The starting design is a 63-residue minibinder that lays one strand and one helix against the UPF0102 protein B5G27_14420 from Bacillota.

Target sequence: MAERRGSRFQEQQRKSTRQTGTDYERAAGYYLEQLGYEILEYNYRCRAGEIDLIAKDGEYLVFCEVKYRSDGRKGSPLEAVGAGKQRTIFRCAMFYLAEHHIDDVPCRFDVVGIEGAEVVHIKNAFAG

Starting binder: EPTIRIRQLDKNGIPLFPEELTEEQIEAIIDALEKEGSSSKVERAKEFFKYLRMFLRQYEASQ

In silico complex, binder last:
Amino acid sequence: MAERRGSRFQEQQRKSTRQTGTDYERAAGYYLEQLGYEILEYNYRCRAGEIDLIAKDGEYLVFCEVKYRSDGRKGSPLEAVGAGKQRTIFRCAMFYLAEHHIDDVPCRFDVVGIEGAEVVHIKNAFAG
Amino acid sequence: EPTIRIRQLDKNGIPLFPEELTEEQIEAIIDALEKEGSSSKVERAKEFFKYLRMFLRQYEASQ
Repeated sequence: MAERRGSRFQEQQRKSTRQTGTDYERAAGYYLEQLGYEILEYNYRCRAGEIDLIAKDGEYLVFCEVKYRSDGRKGSPLEAVGAGKQRTIFRCAMFYLAEHHIDDVPCRFDVVGIEGAEVVHIKNAFAG
Repeated sequence: EPTIRIRQLDKNGIPLFPEELTEEQIEAIIDALEKEGSSSKVERAKEFFKYLRMFLRQYEASQ
């Protein structure tokens, strides 16, 4: 029904032509689905910040950062996630677990990087 | 021949089956998936390869 609603709602959903970050996060999600992951949520927000993508990989709950650089110039956005960002993601993951009443589930932090003509997935890229 | 590379690494840096595709190969995969019908799994796979095609085209345009 959402796609059949008025053009305003449809056009907001189709900001893909101007939403480069959303395109990369979607591509990361579809990539993970090809590996058998179940995507639970895109762009989870809490008071501490945001998590780009939350998924399940078997028994693991996976919190994923999507990094990208559309022009592929110099410097890779696939370099390590900085300590401050890791702390933010960890805090947001704790909010997610509390909000959904999740206990005793193994968790993992992944990075999917997209730069130029390359997609790189780093499993367990950092510890919470 | 421009390609898009897909690499999966674990925390030890050991790559898991890197894949490299030309635009022609991506198109062939999309065409094959379209012949398989419209299951949710098939649609998600098509979307993935359409994004890969878009990224490769954008990269080529920026060279």

The binder's first strand pairs with a target strand, using Arg5, Arg7 and Leu9 to make backbone hydrogen bonds to the target's Ala117, Val119, His121 and Lys123. Alongside it, the binder's second helix sets Arg44, Glu47, Phe48, Tyr51 and Phe55 against a helical stretch of the target from Asp23 to Gln34, while binder Tyr59 reaches the target loop at Gly116 and Ala117. Every structure and effect on binding described here comes from computation, with nothing measured in the lab. Each candidate is made from the current lead, meaning the best binder so far, and compared with it.

The first candidate, Arg44→His, ranks higher than the starting design and becomes the current lead. Arginine at this helix position lies against the target's Tyr30 and Glu33 and forms a salt bridge with the glutamate. Histidine keeps both neighbours and makes a hydrogen bond to Glu33 instead. A compact polar ring may fit here better than a long, flexible side chain, even without the salt bridge.

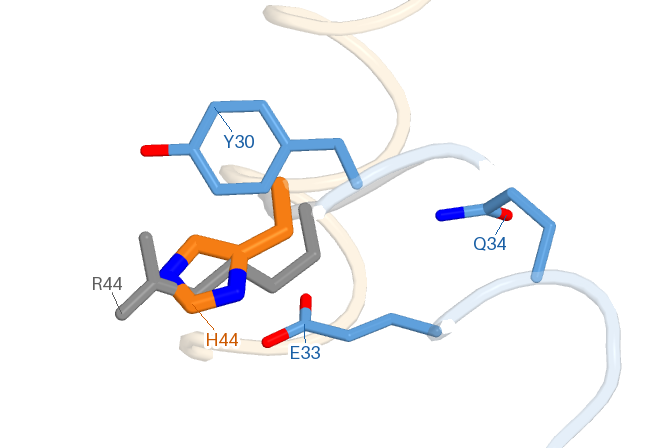
Arg44→His beside target Tyr30, Glu33 and Gln34, with the old side chain in gray, the new one in orange and the target's residues in blue. Here and below, any dashes link polar atoms that lie close in one sampled model; the discussion ignores those that don't recur across predictions.

With Tyr51→Lys, the binder is far less likely to bind, by the model. The tyrosine spans Asp23, Arg26, Ala27 and Tyr30 on the target helix, whereas the lysine variant cannot be placed reliably. Lysine probably fails to cover the same broad patch, and it would also bring a positive charge near the target's Arg26.

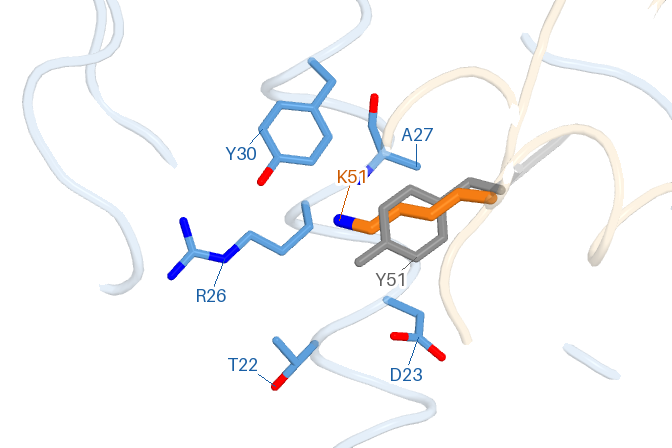
Tyr51→Lys overlaid on the earlier pose, near target Asp23, Arg26, Ala27 and Tyr30.

Phe48→Ile, one helical turn away, ranks much lower. Phenylalanine nestles among the target's Tyr30, Tyr31 and Gln34, and with isoleucine no dependable complex emerges. Hydrophobicity alone seems insufficient: a shorter, branched side chain lacks the reach and flat face that a ring offers to neighbouring tyrosines.

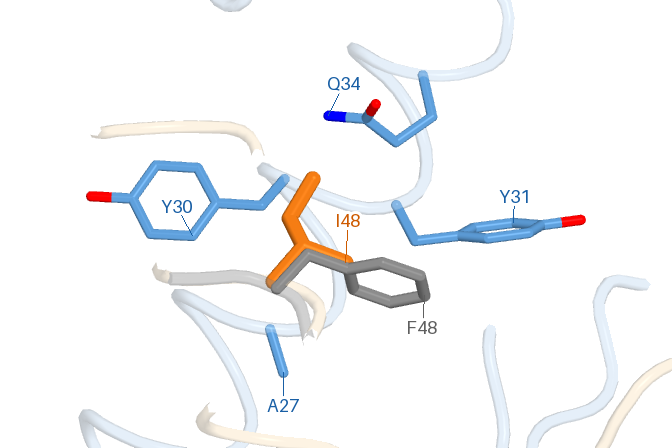
Phe48→Ile superimposed on the earlier pose, with target Ala27, Tyr30, Tyr31 and Gln34.

The combination Arg5→Ile/Gln8→Asp/Glu47→Asp ranks far below the current lead. Position 5 keeps its backbone bonds and adds packing against target Glu118, and position 47 still touches target Tyr30. Gln8, however, had hydrogen-bonded to the target's His121 and rested against His121 and Lys123, while aspartate only grazes the surface. Binder Leu16, Phe17 and Phe48 also lose their respective contacts with target Leu35, Tyr31 and Gln34. Position 8 is a reasonable suspect, but the three mutations cannot be judged separately.

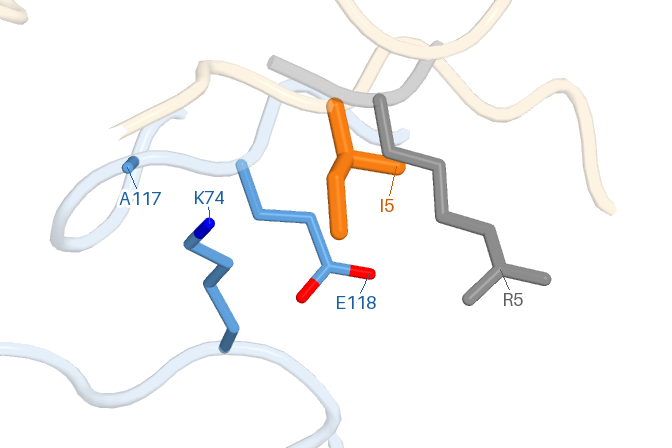
Arg5→Ile with target Lys74, Ala117 and Glu118.

Ile4→Leu, in the first strand, makes binding much less likely in the model. Both side chains sit against the target's Ala117, so the contacts do not explain the drop. One possibility is that isoleucine, which branches close to the backbone, better supports the local strand shape.

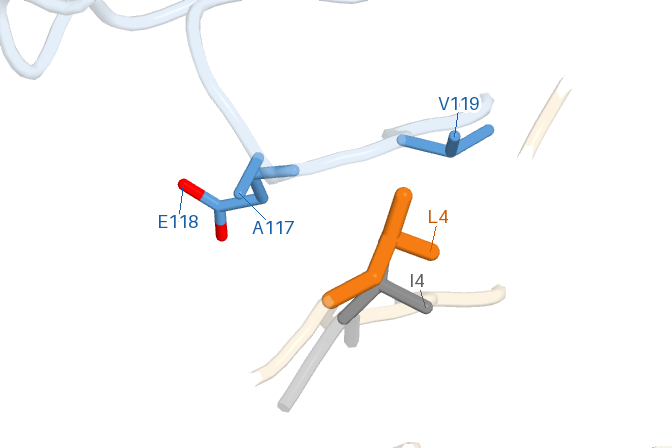
Ile4→Leu next to target Ala117, Glu118 and Val119.

The candidate carrying Ala45→Asn ranks lower. Alanine on the binder's second helix hardly reaches the target's Gln34, and asparagine makes fuller contact with it. An added contact need not be a gain: asparagine is less comfortable in a helix than alanine, and that cost may outweigh the extra packing.

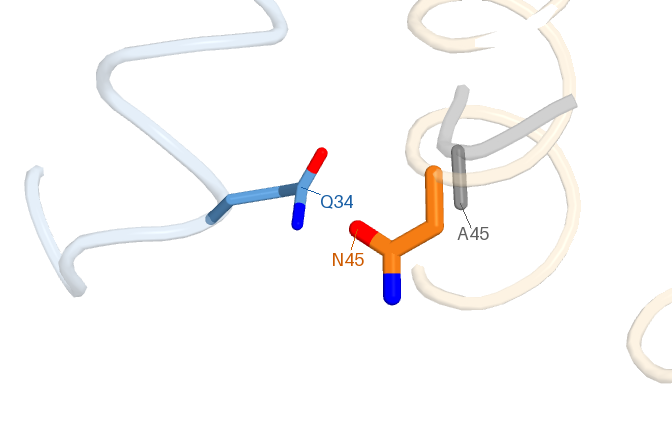
Ala45→Asn facing target Gln34.

Phe48→His leaves the design far less likely to bind, according to the model. Phenylalanine's packing with target Tyr30, Tyr31 and Gln34 gives way to an uncertain placement of the binder. Histidine has a ring, but a smaller and more polar one. Together with the isoleucine result, this suggests that the site prefers a side chain that is both aromatic and hydrophobic.

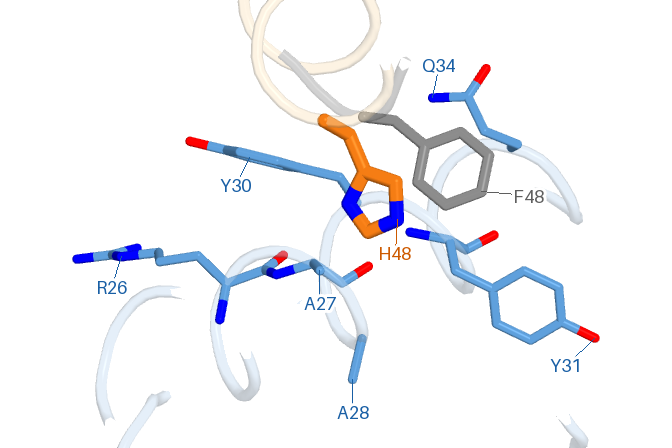
Phe48→His laid over the earlier pose, among target residues including Ala27, Tyr30, Tyr31 and Gln34.

For Tyr51→Thr, the ranking is much lower. The model finds no trustworthy arrangement to replace the one in which tyrosine covers the target helix from Asp23 to Tyr30. Threonine retains a hydroxyl but is short and poorly suited to helices. Since it and lysine both remove the ring, the lost aromatic surface is the simplest shared explanation.

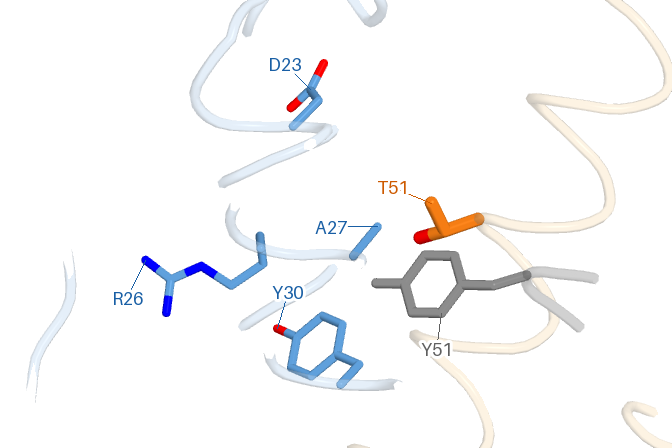
Tyr51→Thr with target Asp23, Arg26, Ala27 and Tyr30.

Near the end of the same binder helix, Tyr59→Gln ranks far lower. Tyrosine rests on the target's Gly116 and Ala117, and the glutamine variant has no well-defined bound position. Such small residues leave the loop backbone exposed, which plausibly suits a flat ring better than a flexible amide.

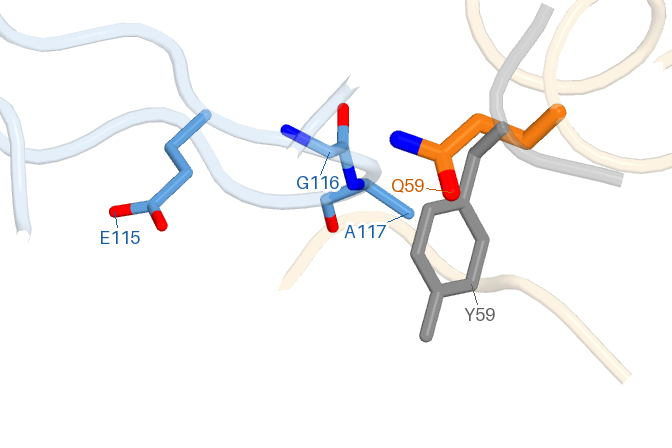
Tyr59→Gln overlaid on the earlier pose, by target Glu115, Gly116 and Ala117.

Arg7→Tyr ranks about level with the current lead, which stays in place. The backbone bonds to target Val119 and His121 persist. Arginine's salt bridge to target Glu118 becomes a hydrogen bond, and the ring lies against Glu118 and Val120. These new interactions may offset losses elsewhere, as binder Asp10, Leu16 and Phe17 let go of target Lys123, Leu35 and Tyr31, respectively.

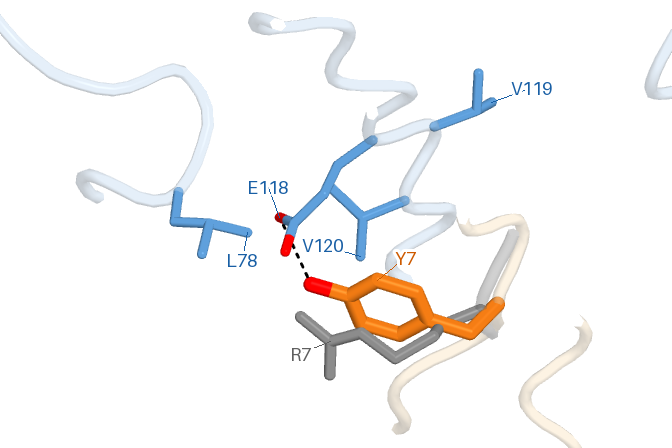
Arg7→Tyr near target Leu78, Glu118, Val119 and Val120.

At the same position, Arg7→Met is less likely to bind, by the model. It preserves the backbone pairing and loses the same outlying contacts as the tyrosine variant, but nothing replaces the salt bridge to target Glu118. The comparison suggests that this side chain needs to engage the target itself, with a polar partner for the glutamate being what arginine and tyrosine have in common.

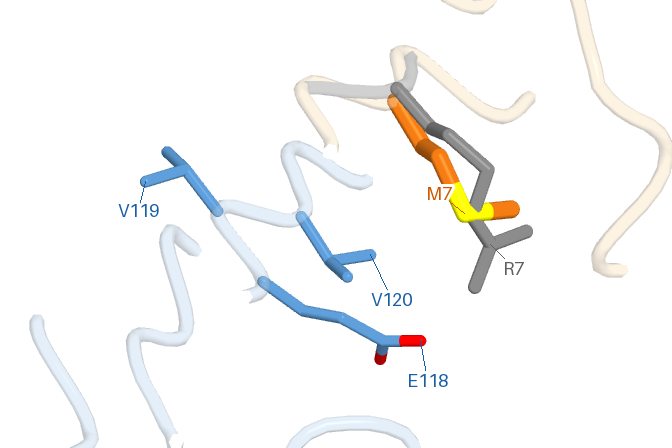
Arg7→Met beside target Glu118, Val119 and Val120.

Ile4→Arg sends the design much lower in the ranking. Isoleucine's contact with target Ala117 is a small nonpolar one, and the arginine variant yields no reliable docking. Although the target's Glu118 is nearby, a long charged side chain appears to be a poor match for this spot.

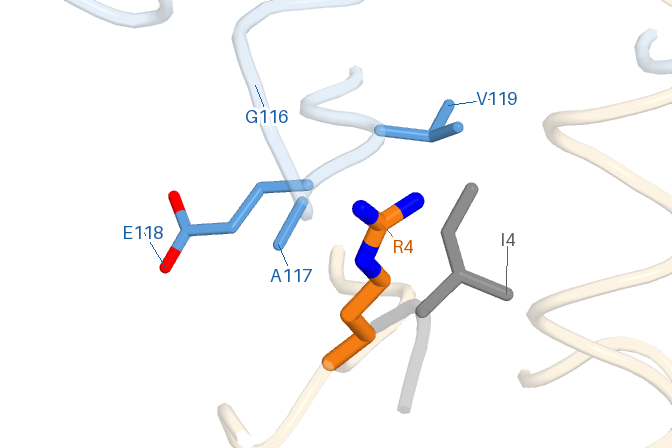
Ile4→Arg with target Gly116, Ala117, Glu118 and Val119.

The combination Ile4→Met/Arg5→Tyr/Gln58→Glu ranks higher, and all three mutations join His44 in the current lead. Met4 extends the packing from target Ala117 to Glu118. Tyr5 maintains the backbone bonds and also leans on Glu118. Where Gln58 only brushed target Tyr24, Glu58 forms a salt bridge with target Lys15.

The changes spread further. Binder Lys11 gains a backbone hydrogen bond to target Lys123 and a contact with Ala125, while binder Asp10, Leu16 and Phe17 lose their packing against the target. Both the new charge pair and the longer run of backbone bonds could help, but no single mutation can take the credit.

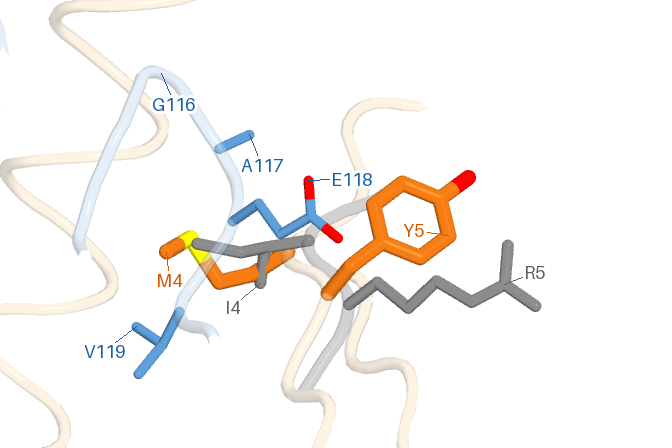
Arg5→Tyr and Ile4→Met along target Gly116, Ala117, Glu118 and Val119.

Met4→Phe/His44→Arg/Glu58→Gln ranks lower than this new lead. Phe4 adds target Val119 to the contacts with Ala117 and Glu118, and binder Leu9 picks up target Ile122. The other two mutations restore starting residues, bringing back the salt bridge to target Glu33 and removing the one to target Lys15. Arginine has already ranked below histidine at position 44, so the reversions may account for the decline, leaving phenylalanine's own effect unresolved.

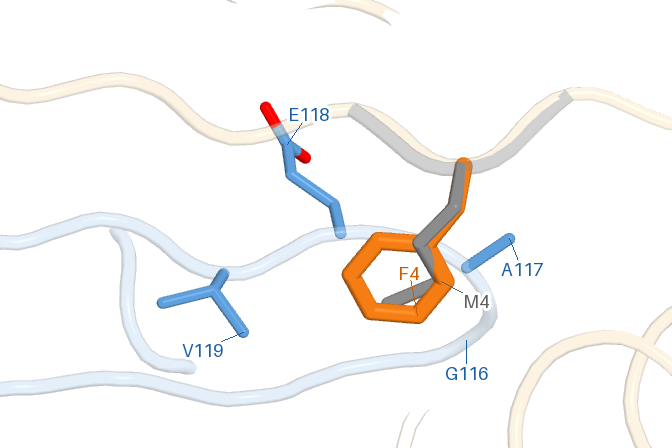
Met4→Phe against target Gly116, Ala117, Glu118 and Val119.

With Arg7→Ile, the model considers binding far less likely. Arginine supplies the salt bridge to target Glu118 in the middle of the paired strand, and the isoleucine variant cannot be positioned with confidence. Isoleucine usually suits strands, but like methionine it offers the glutamate no polar partner. The contacts do not show why the penalty is so large here.

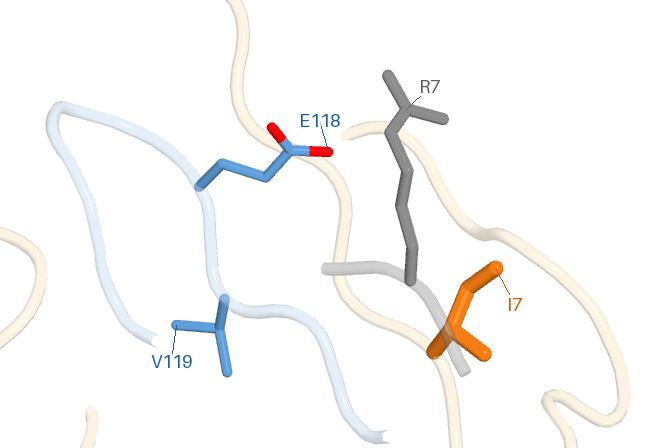
Arg7→Ile superimposed on the earlier pose, next to target Glu118 and Val119.

Leu56→Val ranks much lower. Leucine makes only glancing contact with the target's Ala117, yet the valine variant has no convincing bound arrangement, so direct contacts explain little. Leucine may support the binder's own fold, which the smaller and less helix-friendly valine could unsettle.

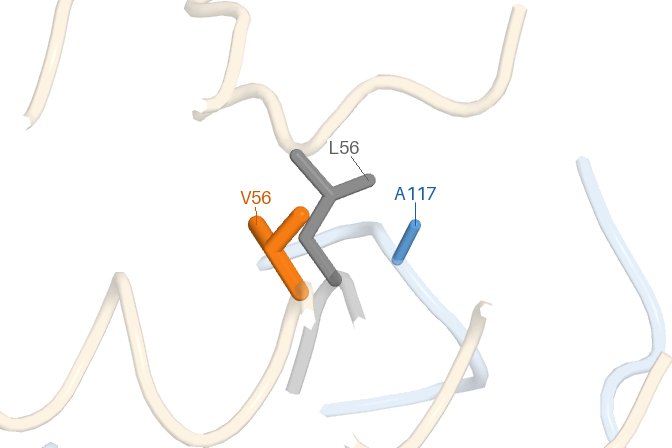
Leu56→Val near target Ala117.

Pro18→Lys, in the binder's second strand, is more likely to bind, by the model, and is carried forward. Neither residue has a lasting contact with the target. Elsewhere, binder Leu16 gains packing against target Lys123, and binder Met54 loses its contact with target Asp23. The benefit is presumably indirect, perhaps because replacing proline restores a backbone NH and lets the strand settle differently.

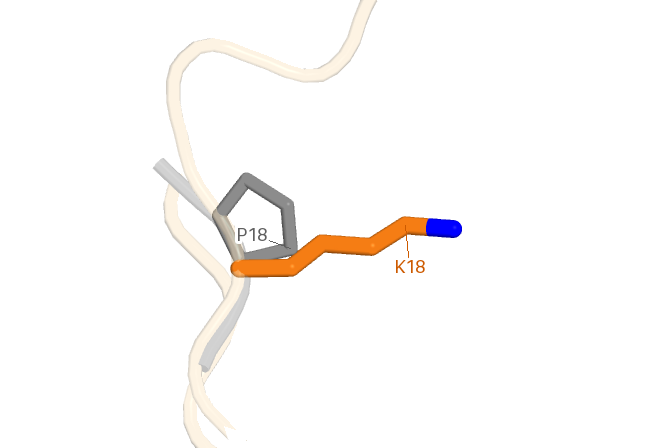
Pro18→Lys, with no target residue close enough to be drawn.

That candidate is the best overall and ranks far higher than the starting design, with a confidently predicted interface. It carries Ile4→Met/Arg5→Tyr/Pro18→Lys/Arg44→His/Gln58→Glu.

Final binder: EPTMYIRQLDKNGIPLFKEELTEEQIEAIIDALEKEGSSSKVEHAKEFFKYLRMFLREYEASQ

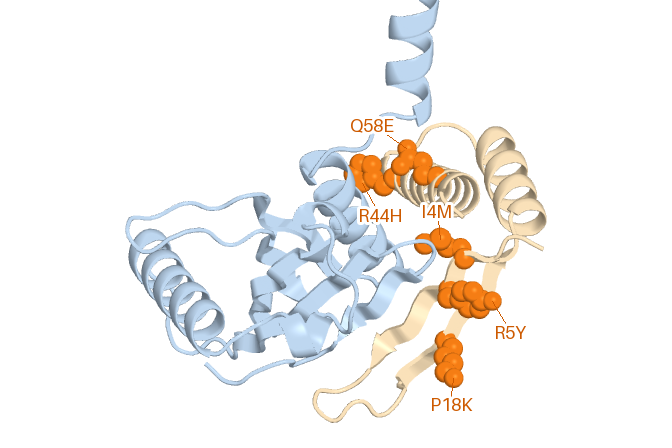
The whole final complex, with the target in pale blue, the binder in pale orange and the side chains that differ from the start as orange spheres.

For this target, the predictions favor a binder that combines strand pairing with an aromatic helix face. Binder positions 5, 7, 9 and 11 make backbone bonds along the target from Ala117 to Lys123, supported by Ile6 against target Tyr31 and Val119 and by Gln8 hydrogen-bonding to target His121. Position 7 does best with a partner for target Glu118, either arginine or tyrosine, and worse with methionine or isoleucine. Position 4 is selective: isoleucine serves, as does methionine alongside Tyr5 and Glu58, but leucine and arginine are best avoided.

On the helix, the predictions favor large rings: Phe48 against the target's Tyr30 and Tyr31, Tyr51 across its Asp23 to Tyr30, and Tyr59 over its Gly116 and Ala117. Every replacement tried at these three positions is heavily penalized. Binder Phe55 extends that face over target Tyr24, Ala27 and Ile114, though it is untested. Histidine is preferred to arginine at position 44, opposite target Glu33. The case for Glu58 is less certain, since it arrives with other mutations and its salt bridge is not among the final model's steady contacts. Positions with little direct contact matter too, and there the predictions favor keeping the helix-friendly Ala45 and Leu56 and using lysine in place of proline at position 18.